Side-chain edits in a minibinder against a nucleotidyltransferase domain protein

The target was a polymerase beta nucleotidyltransferase domain-containing protein from the Terrabacteria group, represented by this sequence: MTAFGALKSYFSHAPDVVAAYLYGKYADDRTWPDSDLEVAILFADRLTEEEISDHLQRLAAGRPLGEAPGILLPFALNTHILPVIYEILTGAEPLVTNDAPAVAAFTKQATARLEDERATILTNAQEAILQARKLGLHVVGSASVVLPQPPRPLDPIRIGWRLARILGSAAVLEPATRDPEAAARDPDSLGQIIGWFSNAAGAATGIAKAMLNIFSMPRPSRRWEIFLPLADANVLTMELALQLGALVELRWRLLAGAGLATSDRLTASIRGSLPPILSFARLAALYCEVPGVKGEQTLH

The starting design was a helical minibinder of 76 residues: SKKEEKFRLFDEWMKAQLDFEAAAKDFLGPEAFNKGAIRNWDRIKSDSPKFKAAKKAQKIMWDKWEELTEVIKQVK

Here is the predicted structure of the unmutated complex.
Amino acid sequence: MTAFGALKSYFSHAPDVVAAYLYGKYADDRTWPDSDLEVAILFADRLTEEEISDHLQRLAAGRPLGEAPGILLPFALNTHILPVIYEILTGAEPLVTNDAPAVAAFTKQATARLEDERATILTNAQEAILQARKLGLHVVGSASVVLPQPPRPLDPIRIGWRLARILGSAAVLEPATRDPEAAARDPDSLGQIIGWFSNAAGAATGIAKAMLNIFSMPRPSRRWEIFLPLADANVLTMELALQLGALVELRWRLLAGAGLATSDRLTASIRGSLPPILSFARLAALYCEVPGVKGEQTLH
Amino acid sequence: SKKEEKFRLFDEWMKAQLDFEAAAKDFLGPEAFNKGAIRNWDRIKSDSPKFKAAKKAQKIMWDKWEELTEVIKQVK
Repeated sequence: MTAFGALKSYFSHAPDVVAAYLYGKYADDRTWPDSDLEVAILFADRLTEEEISDHLQRLAAGRPLGEAPGILLPFALNTHILPVIYEILTGAEPLVTNDAPAVAAFTKQATARLEDERATILTNAQEAILQARKLGLHVVGSASVVLPQPPRPLDPIRIGWRLARILGSAAVLEPATRDPEAAARDPDSLGQIIGWFSNAAGAATGIAKAMLNIFSMPRPSRRWEIFLPLADANVLTMELALQLGALVELRWRLLAGAGLATSDRLTASIRGSLPPILSFARLAALYCEVPGVKGEQTLH
Repeated sequence: SKKEEKFRLFDEWMKAQLDFEAAAKDFLGPEAFNKGAIRNWDRIKSDSPKFKAAKKAQKIMWDKWEELTEVIKQVK
């Protein structure tokens, strides 16, 4: 049974699962030996938030791929933020559809919500893009270098919520990691720090994937290489691409629960991750259009 | 080349991570490891030779991480 077939079987038999969607184009990644397997799940409408949380924990603890290195990262659509629902409705690959009428009802309701909230979603995304552009970090490229032009701009809805996640995570992480030794000794603080770092590095990875797509670049075979095509194309420096690659690999080991025991060296490394992640956020924001607002694009 | 050297350092760090993981699993046992016992690693105290070997592997992993991150800063 293929990895894709094993996932289909797992979710086809999962209780109260209406549908599951492979987030991030797993079909392109099914030969990728250490891919994260983000699966968006629509649960039965009758379930409470607590019941959904219990189902997610059980599904995440399962091993549908056996000893394969990939990590299963399931999440619920039922009460998710609208930008994520937008991504599922416009491009996610269906893995299973266990209840087609329920999917149709969800899609109709979600589409109506997206139309009702369109202006707010776009405004929030544009605000995050403009805030990221104003970051005064000097790690991004030479000021005299004209950025490469892709055939099309980044989708502001897909990028905006990820930029907001990076900015919000950094705002929490900066004070939380000011004393790395103290943070490492408090298990609740450390767990929150790891969570915020994972959100930021994961959002950066999602932005990188979107950038590779608009440049029509193939994905590298290794997780830590995901930023290298952008450096080869002079979108970002090689130093930044390698820093981000190391951080994505660190995130993967933390999510696997296996590789990196807690320590003040971990919290110090997470604090050190903020400049490269913020530099990348600023760079990505320069590739987004902000309609109706005269933007100033500075290379420094 | 300098680019090939940096790819080698990534491979070395990833191997050190796997070596620590294997040593920690050897000490904890596969059941406890799979249940996430490693999340409390800093609070574990033991005189076991397996624990001491895992702590040494952990130090090597962090030293490799710091070597990698320091070398990356020198890329032009």

The site was mostly helical. On the target, Trp224, Leu228, Leu242, Ala246 and Leu250 offered a nonpolar surface, a loop ran from Ala258 to Ser263, and Arg222, Arg253 and Arg265 supplied positive charge. The binder laid its first and fourth helices against this site, while its third helix reached the loop.

Every structure and every effect on binding described here was calculated, and none was measured. Each mutant was built on the best design so far, called the reference, and compared with it.

We began with E21H, in the binder's first helix, which was predicted to impair binding. Glu21 had formed a salt bridge with the target's Arg253 and rested against its Ala258. Histidine is mostly neutral, so losing the charge pair was a plausible cause, although the mutant could not be placed reliably on the target.

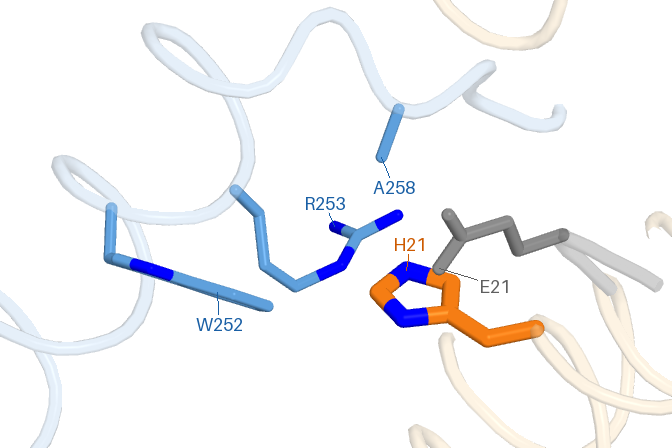
E21H is shown with the old side chain in gray, the new one in orange, and target residues Trp252, Arg253 and Ala258 in blue. These views use one predicted model apiece and draw its polar contacts as dashes; only those that persist from model to model count as bonds in the text.

W62D, in the fourth helix, gave a predicted loss. Trp62 had lain against the target's Leu260, Arg265 and Leu266, with a backbone hydrogen bond to that arginine. No trustworthy bound structure emerged for the mutant. An acid might seem a good neighbour for arginine, but aspartate probably could not replace the broad ring that had covered the leucines.

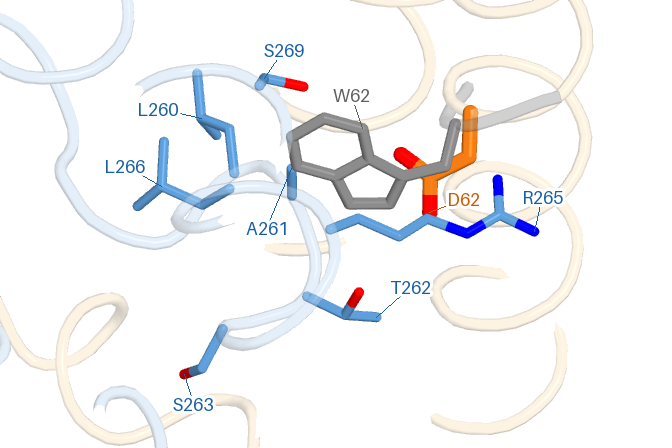
W62D is shown among target residues including Leu260, Arg265 and Leu266.

The E21L mutant was expected to be a weaker binder. Its position on the target was uncertain, but leucine, however well it might suit the target's Ala258, cannot form a salt bridge with its Arg253. Together with the histidine result, this suggested that the charge of binder Glu21 mattered.

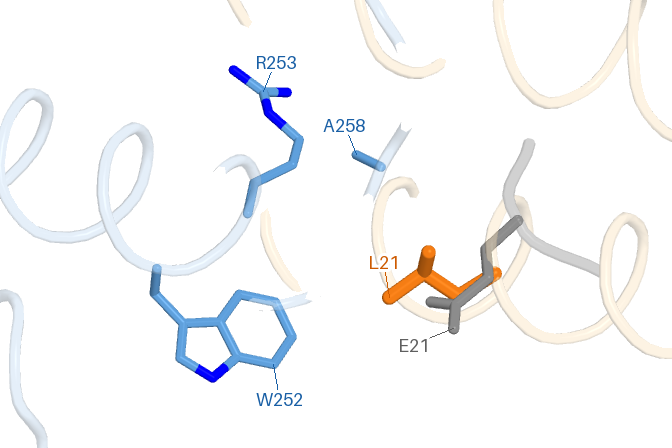
E21L is shown beside the target's Trp252, Arg253 and Ala258.

With R43V, in the third helix, the modelled interface deteriorated. Arg43 had leaned on the target's Pro187, a reminder that arginine can pack as well as carry charge. Valine is shorter and less comfortable in a helix. Either property could have been responsible, and there was no dependable model of the complex to distinguish them.

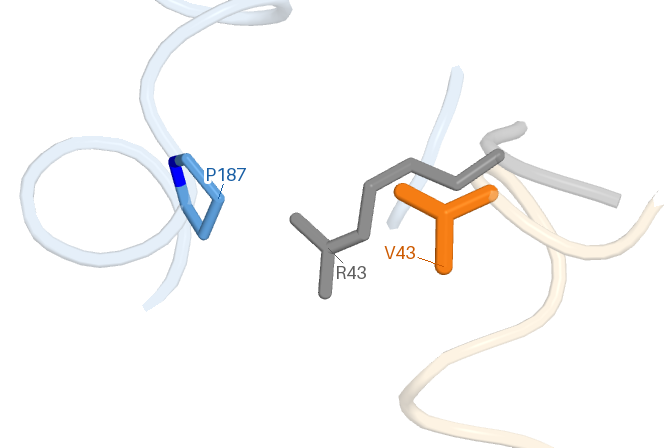
R43V is shown next to the target's Pro187.

Q58E, in the fourth helix, was predicted to impair binding. Gln58 had only grazed the target's Ala261 and Thr262, and the mutant's placement was unresolved, so the contacts did not explain the loss. Since the shape hardly changed, the new charge may have been unwelcome there.

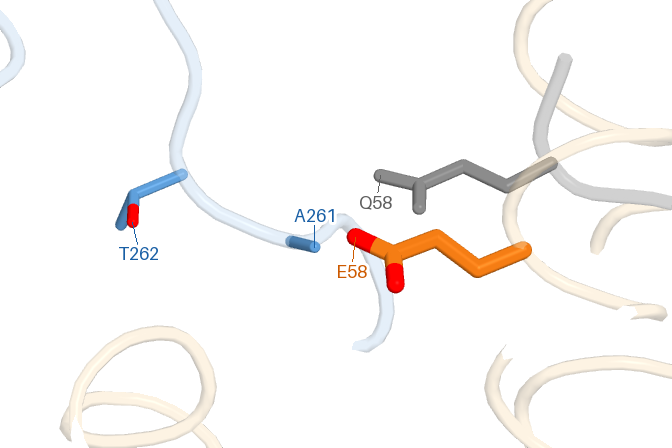
Q58E is shown near the target's Ala261 and Thr262.

Q17D, in the first helix, produced a large predicted gain. Gln17 had simply rested against the target's Arg253. Aspartate kept that contact, added a salt bridge to the same arginine and touched Gly259 in the target loop. The binder's Trp13 also came to lie against that arginine. A short acid apparently put negative charge just where it could be used, and this mutant became the reference.

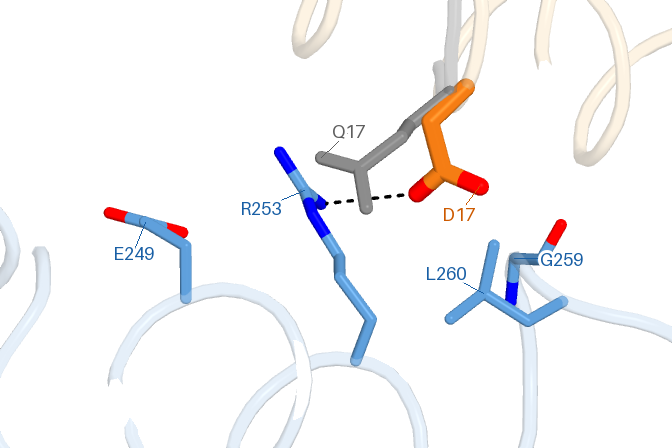
Q17D is shown with the target's Glu249, Arg253, Gly259 and Leu260.

At the same position, D17Y made the modelled interface deteriorate sharply. Tyrosine packed against the target's Arg253 and Leu260 and hydrogen-bonded to the arginine's backbone, while binder Met14 also gained contact with the arginine. The salt bridge, however, was gone. The comparison suggested that a larger neutral residue, even one with reasonable contacts, could not substitute for the acid.

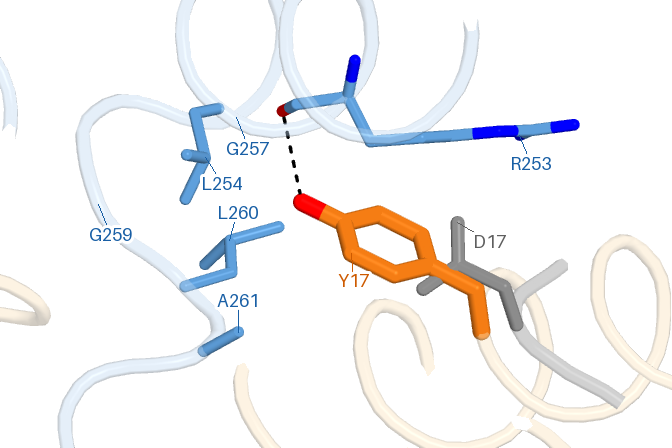
D17Y is shown beside the target's Arg253 and nearby residues including Gly259 and Leu260.

E66R, in the fourth helix, brought a large predicted loss. Glu66 had been paired with the target's Arg265 in a salt bridge. Reversing the charge presumably turned attraction into repulsion, though the mutant yielded no reliable complex in which to see it.

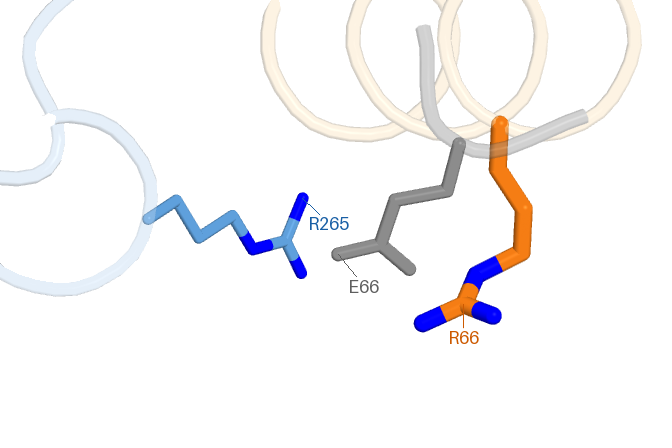
E66R is shown with the target's Arg265.

Back in the first helix, the W13M mutant was expected to be a much weaker binder. Trp13 had spread across the target's Glu249, Leu250 and Arg253, whereas methionine reached only the glutamate. Packing shifted around binder Phe7 and Phe20, and binder Asp17 ended up near the like charge of target Glu249. The broad ring therefore seemed to cover the surface and perhaps also to keep the neighbouring charges well arranged.

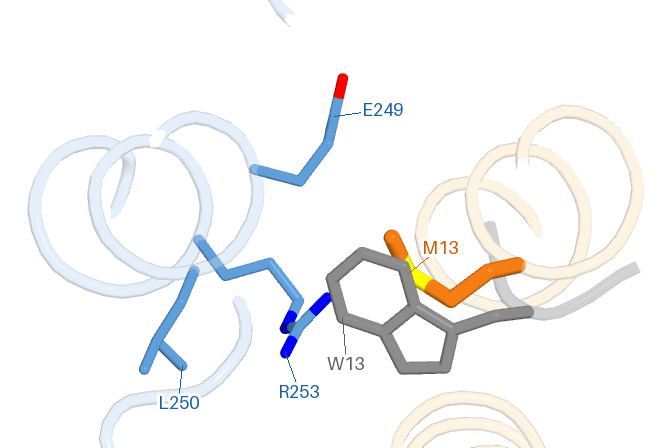
W13M is shown against the target's Glu249, Leu250 and Arg253.

L18D, also in the first helix, was predicted to improve binding. Leu18 had made only glancing contact with the target's Arg253, and aspartate formed a salt bridge with it. Elsewhere, binder Met14 met the same arginine, binder Lys3 paired with target Asp232, and binder Ile38 touched target Ala261. Arginine can engage more than one carboxylate, which may explain why an acid right beside binder Asp17 helped. The new reference carried Q17D+L18D.

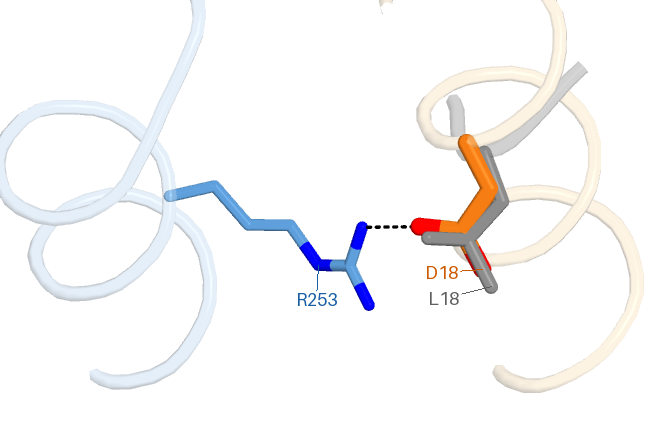
L18D is shown next to the target's Arg253.

One helical turn away, M14W gave a predicted loss. Met14 had contacted the target's Trp224, Glu249 and Arg253, with a backbone hydrogen bond to the arginine. Tryptophan lost that bond and the contact with target Trp224, and the binder's Phe20 and Ile38 lost contacts with the target loop. A flexible chain probably fitted this space better than a rigid ring.

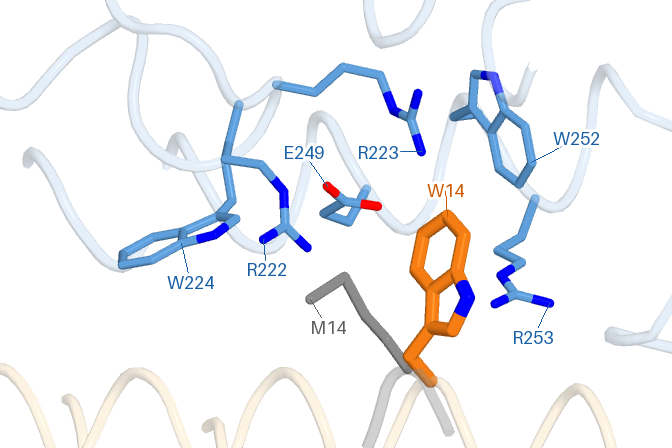
M14W is shown among target residues including Trp224, Glu249 and Arg253.

F10W, another turn along, was predicted to impair binding severely. Phe10 had sat against the target's Trp224, Gly245 and Ala246. Tryptophan retained these partners and added target Glu249, but binder Ile38 and Ile72 lost their respective contacts with target Ala261 and Glu239. Glycine and alanine let a ring come close to a helix backbone, so the extra bulk may have nudged the whole binder out of place.

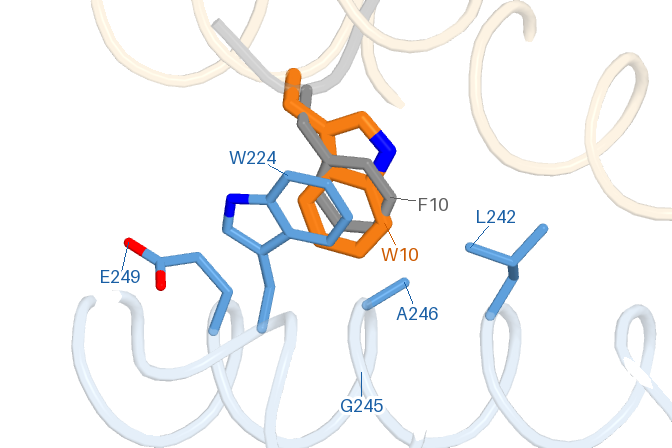
F10W is shown with the target's Trp224, Leu242, Gly245, Ala246 and Glu249.

With K6A, near the start of the first helix, the modelled interface improved. Lys6 had lain against the target's Leu242, which alanine scarcely reached, and binder Phe7 now packed against that leucine. Meanwhile, binder Lys3 lost its salt bridge to target Asp232, and binder Ile38 and Val75 lost some packing. These contacts did not clearly account for the gain, though alanine's preference for helices may have contributed. The edit was kept, making the reference K6A+Q17D+L18D.

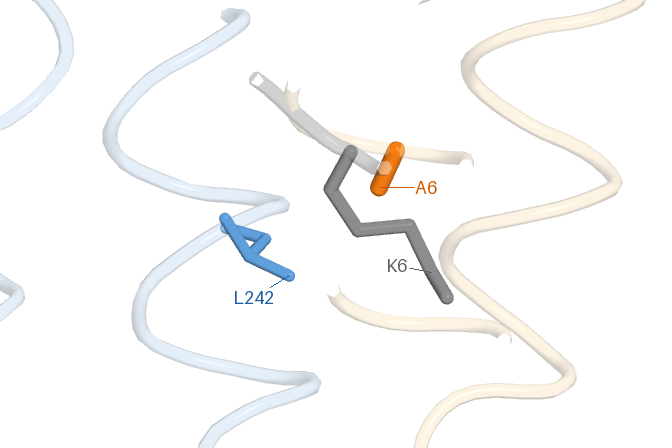
K6A is shown beside the target's Leu242.

W41F, in the third helix, left predicted binding about the same. In the reference, Trp41 only brushed the target's Thr262, and phenylalanine did likewise, although binder Asp42 stopped packing against that threonine. Ring size seemed to matter little at so marginal a contact, and the reference was retained.

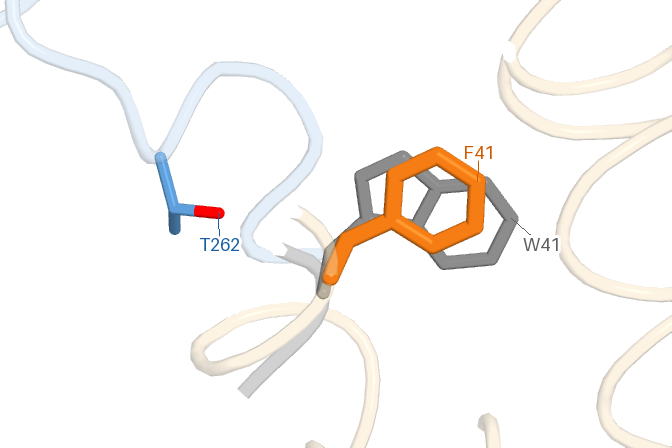
W41F is shown near the target's Thr262.

F20Y, in the first helix, brought neither a predicted gain nor a loss. Phe20 had rested on Gly259 of the target loop, while tyrosine lightly touched the flanking Ala258 and Leu260. The added hydroxyl found no evident hydrogen-bond partner on the target, and the edit was not carried forward.

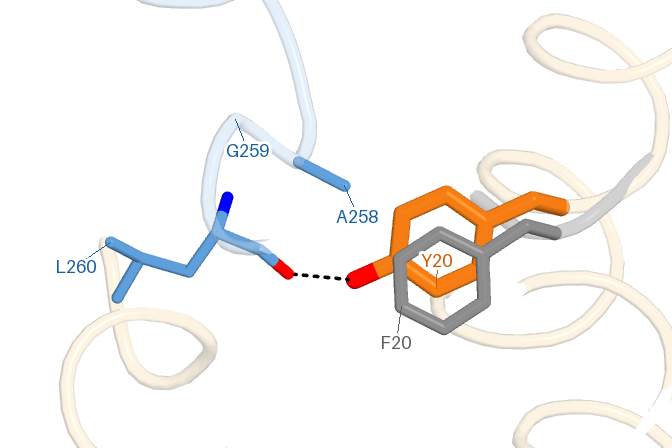
F20Y is shown along the target's Ala258, Gly259 and Leu260.

The Q58L mutant was expected to bind about as well as the reference. Leucine packed against the target's Ala261, which glutamine had only skimmed, but binder Asp42 lost its packing against target Thr262. The changes may have offset each other. This position thus tolerated a nonpolar residue where it had earlier disfavored an acid, and glutamine stayed.

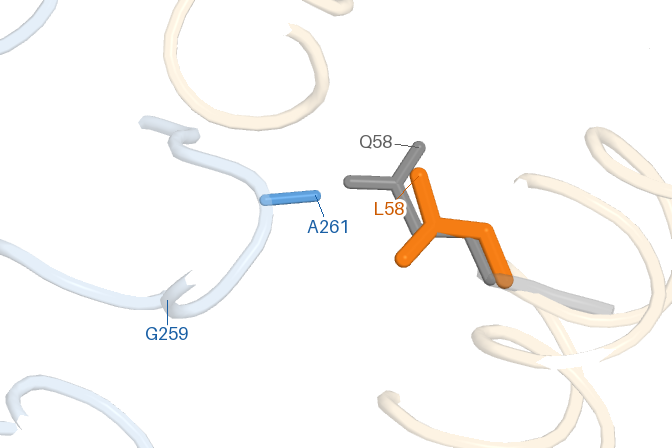
Q58L is shown with the target's Gly259 and Ala261.

F7M, in the first helix, made no appreciable difference to predicted binding. Phe7 had contacted the target's Trp224, Leu228 and Leu242, and methionine kept only the tryptophan. Elsewhere, binder Phe20 and Ile38 gained contact with target Ala261 and binder Val75 with target Glu239, while binder Asp42 lost packing. Those adjustments may have compensated for the missing ring. The reference was unchanged.

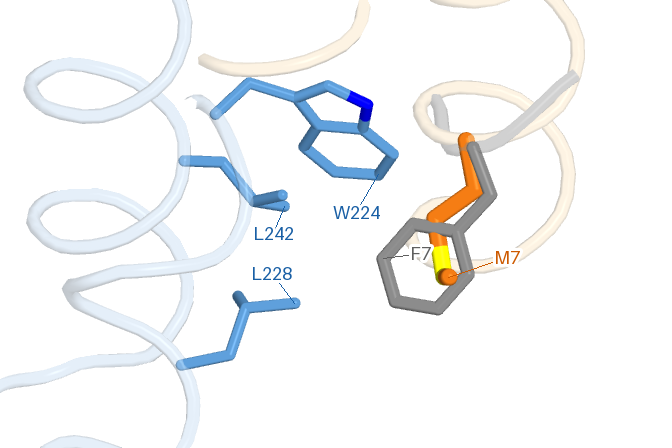
F7M is shown against the target's Trp224, Leu228 and Leu242.

The best design overall was K6A+Q17D+L18D, which had a confidently modelled interface and was expected to be a much stronger binder than the start: SKKEEAFRLFDEWMKADDDFEAAAKDFLGPEAFNKGAIRNWDRIKSDSPKFKAAKKAQKIMWDKWEELTEVIKQVK

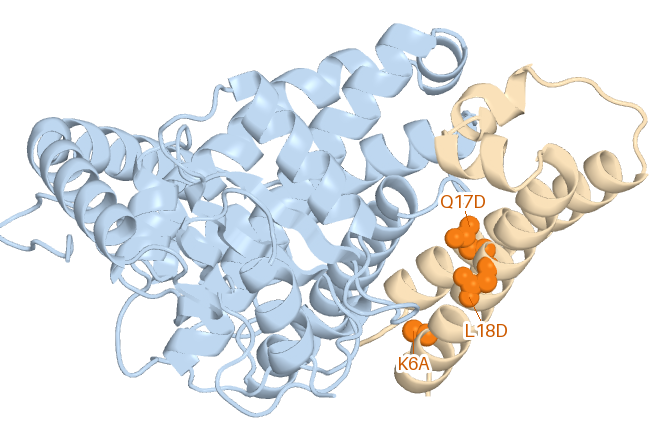
The whole final complex is shown with the target in pale blue, the binder in pale orange, and the side chains that differ from the start as orange spheres.

What, then, did this target want from a binder? Above all, the predictions favored acids facing its arginines: binder Asp17 and Asp18 at target Arg253, and binder Glu66 at target Arg265. Binder Glu21 was also preferred over histidine or leucine in the starting design, although its salt bridge was absent from the final model. The binder's Asp11 and Asp63 paired with target Arg222 and Arg265, respectively, but were never varied.

Between those charges, the predictions favored nonpolar side chains of a particular size and shape: on the binder, phenylalanine at position 10, tryptophan at 13 and 62, and flexible methionine at 14. Alanine was preferred to lysine at 6, and arginine to valine at 43, while positions 7, 20 and 41 tolerated the substitutions tried. The edits to avoid were those that removed or reversed a charge paired with a target arginine, put glutamate at 58, shrank the tryptophans at 13 or 62, or introduced tryptophan at 10 or 14, where smaller side chains already fitted.